Biochemist: The target is ThiS, a bacterial thiamine biosynthesis protein.

Its sequence is: MITVNSKELPWLPGMTVADVLKAMNYSYALIAVSVNDQFIARDDYDTFVVEDEADVKALHICHGG

The starting minibinder is: SKEHREVLKMQVRPLLAFLRKYAPNPEEIVREVLEAGSKEAIARKMIEKLEEVVRENPNNPKVRRQYRVMRQYIEEYLEALAQ

The two are predicted to dock like this:
Amino acid sequence: MITVNSKELPWLPGMTVADVLKAMNYSYALIAVSVNDQFIARDDYDTFVVEDEADVKALHICHGG
Amino acid sequence: SKEHREVLKMQVRPLLAFLRKYAPNPEEIVREVLEAGSKEAIARKMIEKLEEVVRENPNNPKVRRQYRVMRQYIEEYLEALAQ
Repeated sequence: MITVNSKELPWLPGMTVADVLKAMNYSYALIAVSVNDQFIARDDYDTFVVEDEADVKALHICHGG
Repeated sequence: SKEHREVLKMQVRPLLAFLRKYAPNPEEIVREVLEAGSKEAIARKMIEKLEEVVRENPNNPKVRRQYRVMRQYIEEYLEALAQ
């Protein structure tokens, strides 16, 4: 299991940040992602492999007025 | 604006972890950032403080790489606020 914003998600070997966002049905626009307190660049979402038991934070950046 | 403060607090936690490794007064820096006022002022203050951390850690490529990623997210946030 990994956690995404404190919610549990089943982990699969080779799961990338992009896979996590897709599984959570999160918007990819205006989102910030950290894995174990390290910020992950958007260009790395498709290649950064998330380990089992990782703490993922994925936050939508709201449109401001 | 309560939801915006909660989002900013969640984003600040990884920033605080970074500051605890590389800055002398991490909680003071976070306090100054959160007290900057508007969402725009907070974001710009965060960039200023991160630049100070880079200057004080000139020989640490991890610090520079994390700064570049964090700055990119903050700049995207600033662009969203302007729209």

Where do they meet?

Structural biologist: Binder helices 1 and 4 lie against the target's strands and adjoining loops. There the target presents hydrophobic Phe39, Leu59 and Ile61, bordered by charged Asp37 and Arg42. All the structures and binding changes here are computed, not measured.

Biochemist: Binder Arg5, in helix 1, has no lasting target contact. Which way does affinity move with R5K?

Structural biologist: It is predicted to stay put. The variant has no reliable pose, so contacts cannot explain this. The starting sequence remains the working design, our basis for comparison.

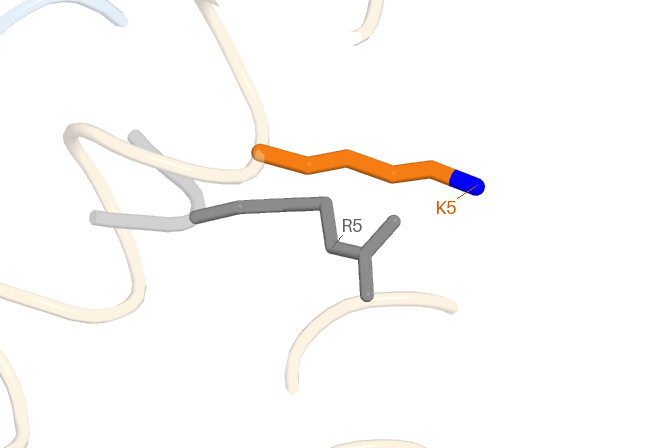
R5K, with no target residue near enough to draw; close-ups show old side chains gray, new ones orange and target residues blue. Each close-up shows one of several predicted models, with close polar atoms joined by dashes; the discussion ignores those that don't recur across predictions.

Biochemist: Binder Lys21 in helix 1 grazes target Gln38, while binder Gln72 in helix 4 has no regular partner. Predict the outcome of K21N with Q72D on complex formation.

Structural biologist: It should be about unaffected, so neither is kept. Binder Asn21 brushes target Asp37 and binder Asp72 stays unengaged. The pose shifts, perhaps exchanging contacts of similar worth.

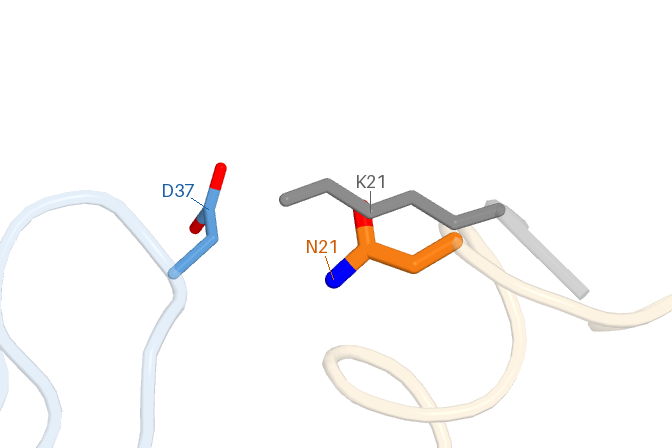
K21N beside target Asp37, with the old binder laid onto the new pose.

Biochemist: Binder Pro14, in helix 1, rests on target Ser34 and Phe39. Evaluate the effect of P14V on affinity.

Structural biologist: Predicted affinity increases greatly, and this becomes the working design. Val14 sits against target Asp37 and Phe39. Binder Val7 gains target Ile61, and binder Glu3 and His4 reach target Cys62, the histidine through a hydrogen bond to its backbone. Binder Gln11, Ala17 and Gln66 give up contacts. Proline lacks the amide hydrogen a helix uses, so valine probably lets helix 1 settle better while staying compact.

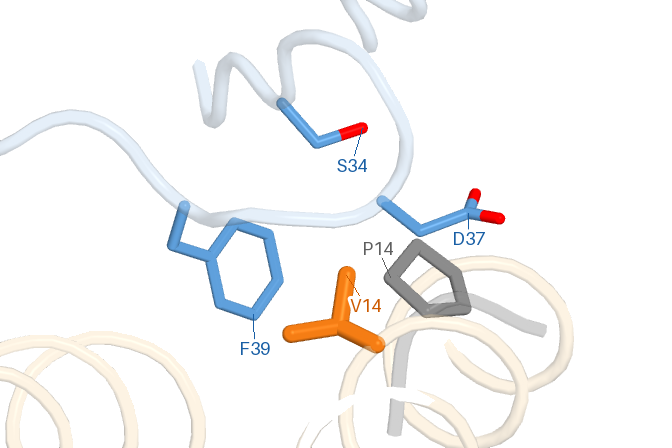
P14V with target Ser34, Asp37 and Phe39.

Biochemist: In binder helix 1, Leu16 has no consistent target contact and Ala17 skims target Asp37. Does L16K with A17S enhance binding?

Structural biologist: No, predicted binding is essentially unaltered, and both are dropped. Binder Lys16 finds no partner and Ser17 only skims the same aspartate, suggesting both are peripheral.

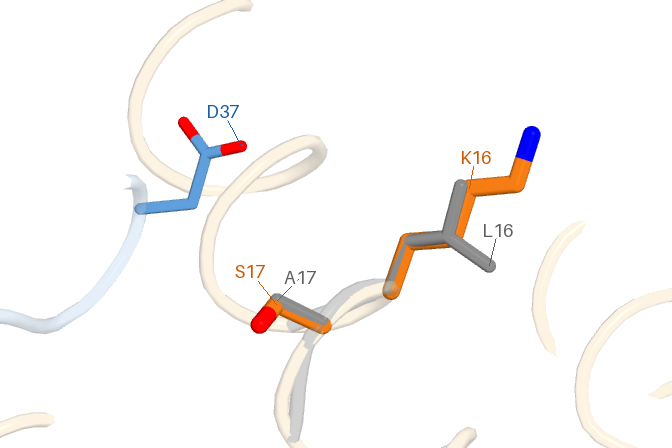
L16K and A17S with target Asp37.

Biochemist: Binder Arg71, in helix 4, holds no steady contact. Should I expect R71K to boost binding?

Structural biologist: No, expect no real change. Lysine keeps the charge and is equally uninvolved, so the working design stands.

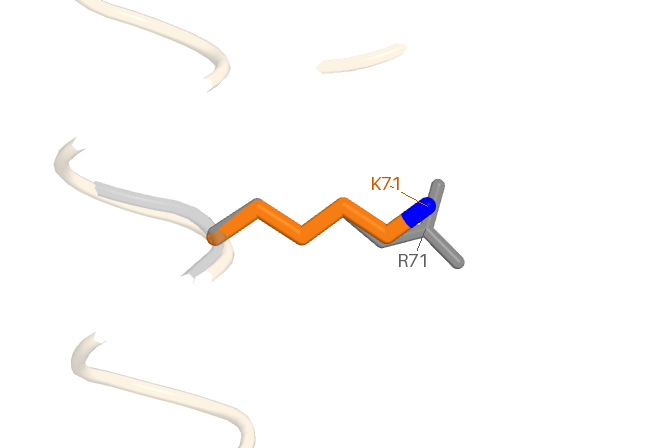
R71K, with no target residue within drawing range.

Biochemist: Binder Tyr77, in helix 4, now just brushes target Ile61. Where does affinity go with Y77F?

Structural biologist: Nowhere much, in the prediction, so tyrosine stays. Phenylalanine makes the same light contact, suggesting the hydroxyl contributes little.

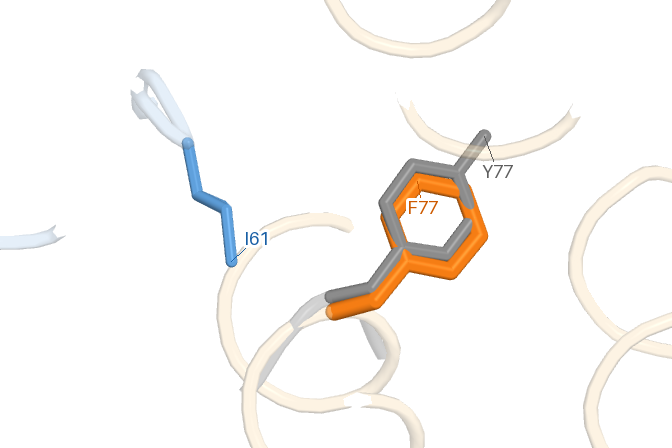
Y77F with target Ile61.

Biochemist: In binder helix 1, Glu3 leans on target Cys62, and Val14 on target Asp37 and Phe39. Predict how E3V with V14K affects complex formation.

Structural biologist: It is predicted to be strongly disfavoured, and the pair is discarded. No dependable pose emerges. A long, charged lysine may fit poorly against target Phe39 despite the nearby aspartate, but either replacement could be responsible.

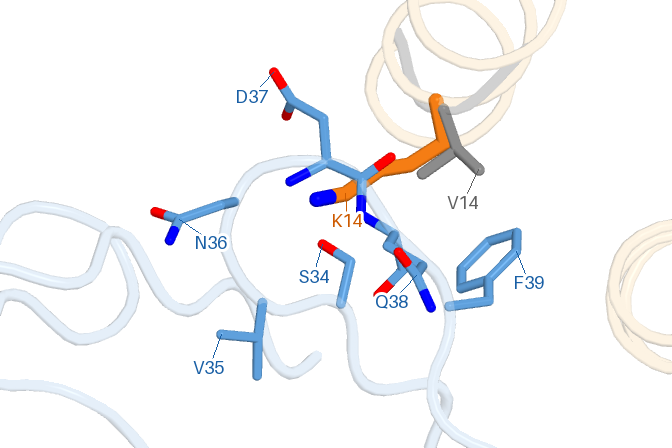
V14K laid onto the earlier pose, with target Ser34, Asp37 and Phe39 among the residues drawn.

Biochemist: Binder Arg13, in helix 1, forms a salt bridge with target Asp37, which binder Val14 also touches. Evaluate R13Y with V14Y.

Structural biologist: Computed affinity decreases sharply, so neither is kept. The binder cannot be placed reliably. Crowding by a ring at position 14 is plausible, though its effect cannot be separated from losing the salt bridge.

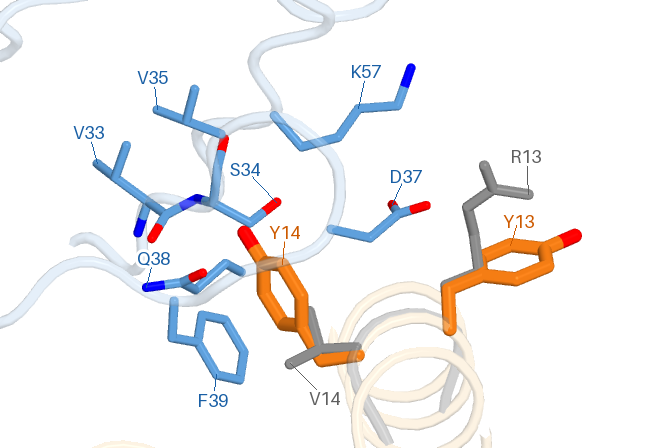
R13Y and V14Y laid onto the earlier pose, near target Ser34, Asp37, Phe39 and Lys57.

Biochemist: Binder Ala17 lightly touches target Asp37. Does A17S alone enhance binding?

Structural biologist: No, modelled binding is about the same, and alanine stays. Serine sits more firmly against that aspartate while binder Glu3 loses target Cys62, possibly an even trade.

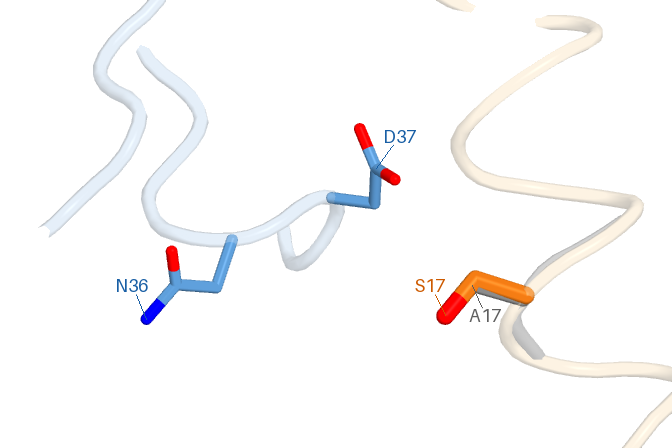
A17S with target Asn36 and Asp37.

Biochemist: Binder Met10, in helix 1, nestles among target Ala32, Val33, Ser34, Phe39, Lys57 and Leu59. Binder Glu76, in helix 4, pairs with target Arg42. Should I expect a boost from M10S with E76Y?

Structural biologist: No, expect a steep decline; the working design stands. There is no trustworthy pose. Serine probably leaves methionine's space unfilled, and tyrosine cannot replace the salt bridge, but their shares of the loss are unknown.

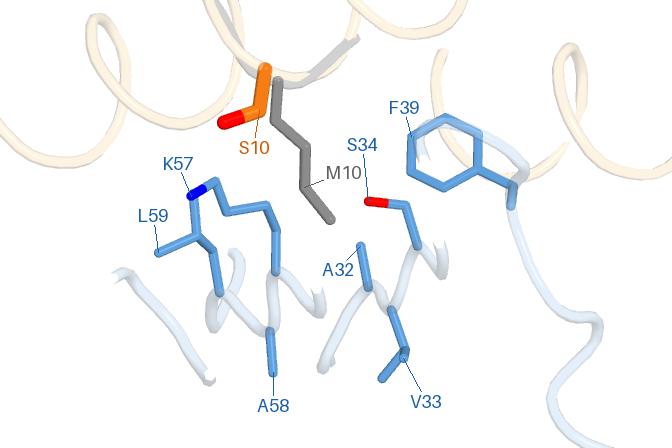
M10S laid onto the earlier pose, near target Ala32, Ser34, Phe39, Lys57 and Leu59.

Biochemist: Binder Arg65 and Arg71, in helix 4, both lack stable target contacts. Which direction does affinity move with R65K and R71K?

Structural biologist: It is predicted to stay level, so neither is adopted. Binder Lys71 remains free, while binder Lys65 forms a salt bridge with target Asp44. Exposed charge pairs often add little because water competes, which may apply here.

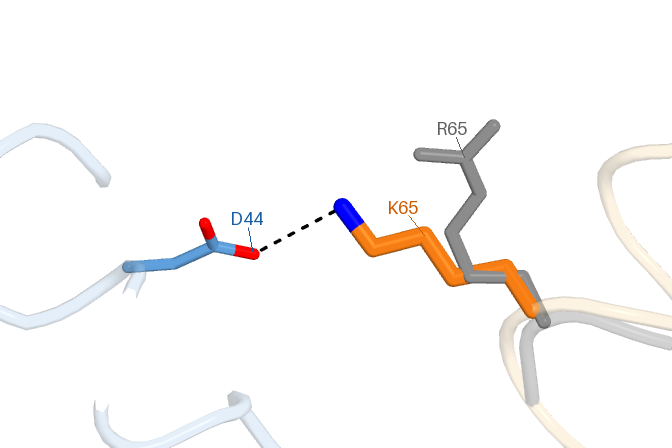
R65K with target Asp44.

Biochemist: Binder Val7, in helix 1, lies against target Leu59 and Ile61. Predict the outcome of V7D.

Structural biologist: Complex formation is predicted to be heavily disfavoured, so valine stays. Aspartate makes no lasting contact and the pose shifts. Binder Glu3 and His4 lose target Cys62, and binder Met10 loses target Ala32, although binder Val14 and Gln66 gain contacts. The hydrophobic patch probably cannot compensate a charge for shedding its water.

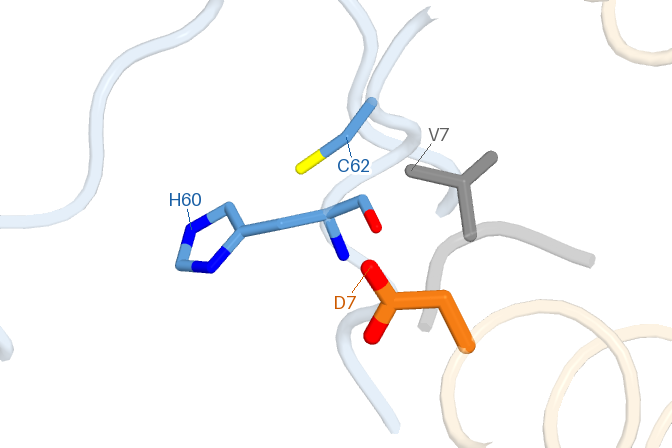
V7D with target His60 and Cys62, the old binder laid onto the new pose.

Biochemist: Binder Val69, in helix 4, contacts target Phe39 and Ala41. Evaluate the effect of V69I.

Structural biologist: There is no discernible effect on predicted affinity, and it is not kept. Isoleucine meets the same residues, so a little extra hydrocarbon seems tolerated.

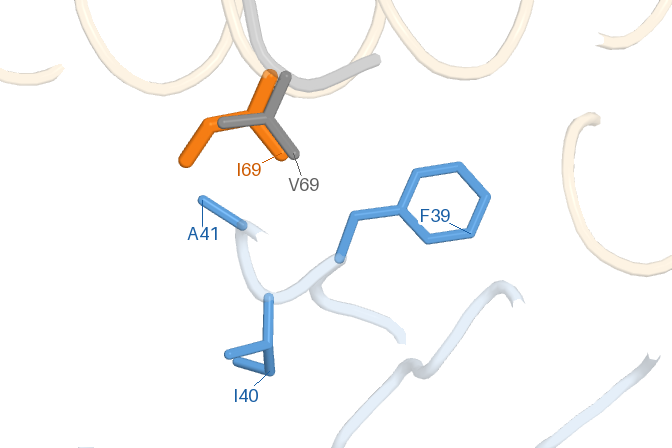
V69I with target Phe39, Ile40 and Ala41.

Biochemist: Does V69Q, at that same contact, enhance binding?

Structural biologist: No, it greatly reduces predicted binding, and valine remains. No convincing pose results. Since isoleucine is tolerated, glutamine's polar amide is probably a poor match for this nonpolar surface.

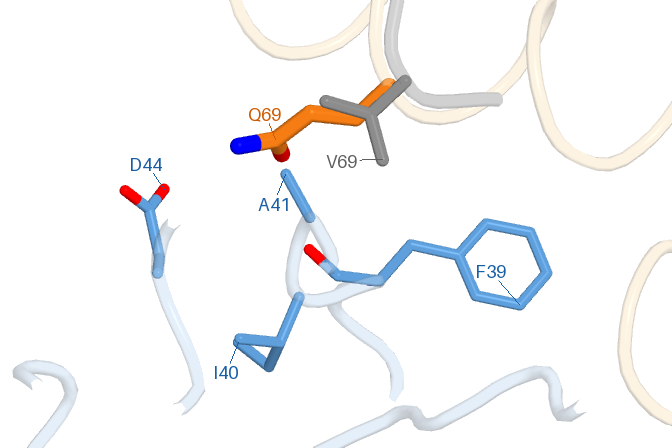
V69Q with target Phe39, Ile40, Ala41 and Asp44.

Biochemist: Binder Met10 lies across the target's strands and shares target Phe39 with binder Val14. Should I expect M10I with V14W to boost binding?

Structural biologist: No, expect a large decline, so both are set aside. The pose is uncertain. Branched isoleucine may lack methionine's reach, tryptophan may be too bulky, or both.

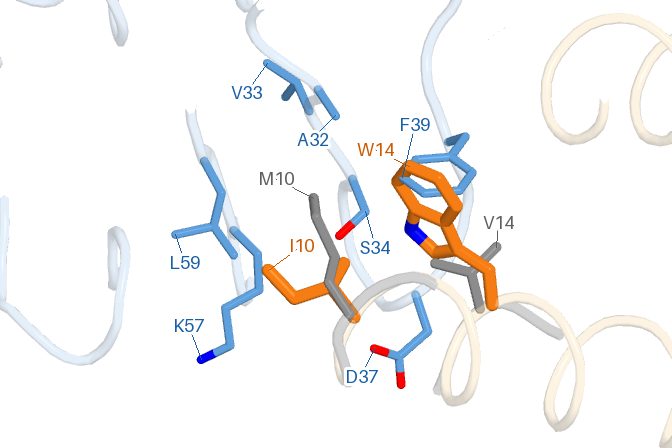
M10I and V14W laid onto the earlier pose, near target Ala32, Ser34, Asp37, Phe39 and Leu59.

Biochemist: Binder Gln11, in helix 1, now rests on target Phe39, and binder Tyr77 grazes target Ile61. Which way does affinity move with Q11L and Y77F?

Structural biologist: Upward, in the prediction, and both enter the working design. Binder Leu11 keeps the ring contact, and binder Phe77 still only grazes its partner. Binder Tyr73 and Glu76 gain target Ile61, while binder Glu3 loses target Cys62. Y77F alone changes little, which points to leucine suiting the aromatic surface better than glutamine, though the replacements may cooperate.

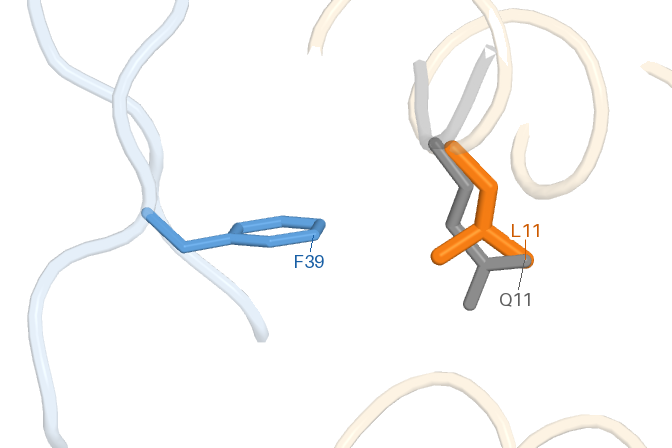
Q11L with target Phe39.

Biochemist: Binder Arg71 still has no regular partner. Predict the outcome of R71K in this working design.

Structural biologist: Complex formation is again predicted to be unaffected, and arginine stays. Lysine also fails to engage the target, probably explaining the indifference.

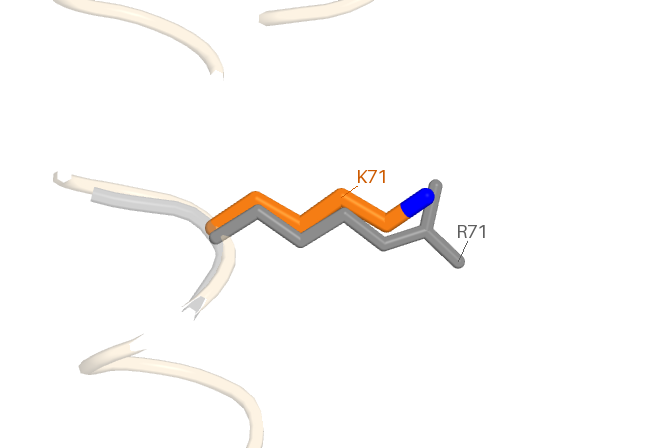
R71K, with no target residue close enough to show.

Biochemist: Binder Arg13 now only brushes target Asp37. Evaluate the effect of R13E.

Structural biologist: Computed affinity shows no clear change, so it is not adopted. Glutamate comes near the like charge of target Asp37 but forms a salt bridge with target Lys57. Repulsion and attraction may cancel.

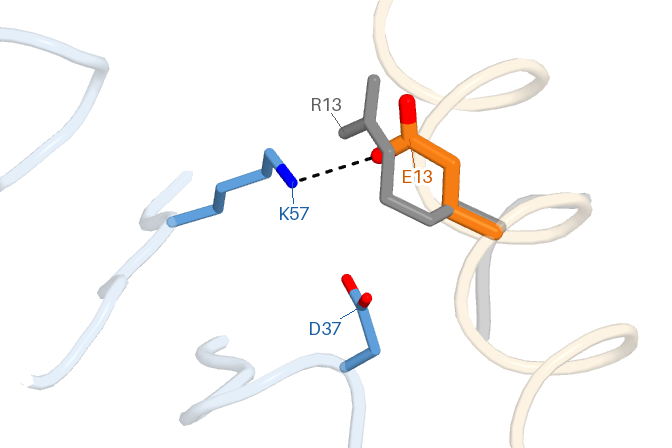
R13E with target Asp37 and Lys57.

Biochemist: In binder helix 4, Val69 meets target Phe39 and Ala41, and Ala80 meets target Cys62 and His63. Does V69W with A80Q enhance binding?

Structural biologist: No, predicted binding falls a long way, and neither is kept. Without a reliable pose, I can only infer that one or both larger side chains crowd the interface.

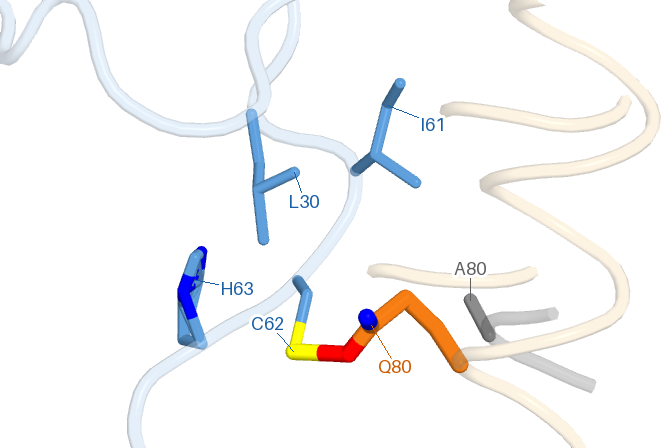
A80Q laid out with target Leu30, Ile61, Cys62 and His63.

Biochemist: Which design comes out best overall?

Structural biologist: The one carrying P14V, Q11L and Y77F. It is predicted to bind far better than the start, with a confidently modelled interface.

Its sequence is: SKEHREVLKMLVRVLLAFLRKYAPNPEEIVREVLEAGSKEAIARKMIEKLEEVVRENPNNPKVRRQYRVMRQYIEEFLEALAQ

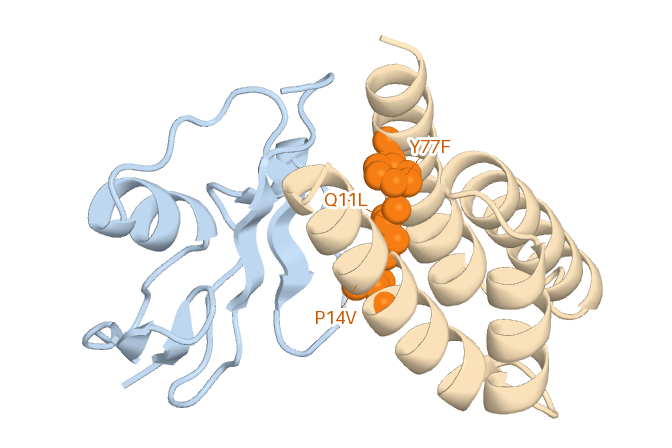
The final complex, with the target pale blue, the binder pale orange and side chains that differ from the start as orange spheres.

Biochemist: What does this target want from a binder?

Structural biologist: The predictions favour well-fitted hydrophobic side chains over target Phe39, Leu59 and Ile61. On binder helix 1, that means valine at 7, flexible methionine at 10, probably leucine at 11, and compact valine rather than proline at 14. On helix 4, it means valine or isoleucine at 69, beside Met70.

Binder Tyr73 adds ring packing and hydrogen bonds to target Tyr45 and the Ile40 backbone, while binder Glu76 pairs with target Arg42. Binder His4, Ala80 and Gln83 hold the target loop at Cys62 and His63. These look worth preserving, though none is changed in isolation.

The predictions argue against aspartate at binder position 7 and glutamine at 69. Large residues at 14, replacing Met10 or Glu76, and extra bulk at 69 and 80 also look risky, though that evidence comes only from paired replacements. Peripheral changes, even those adding a salt bridge, bring little predicted gain.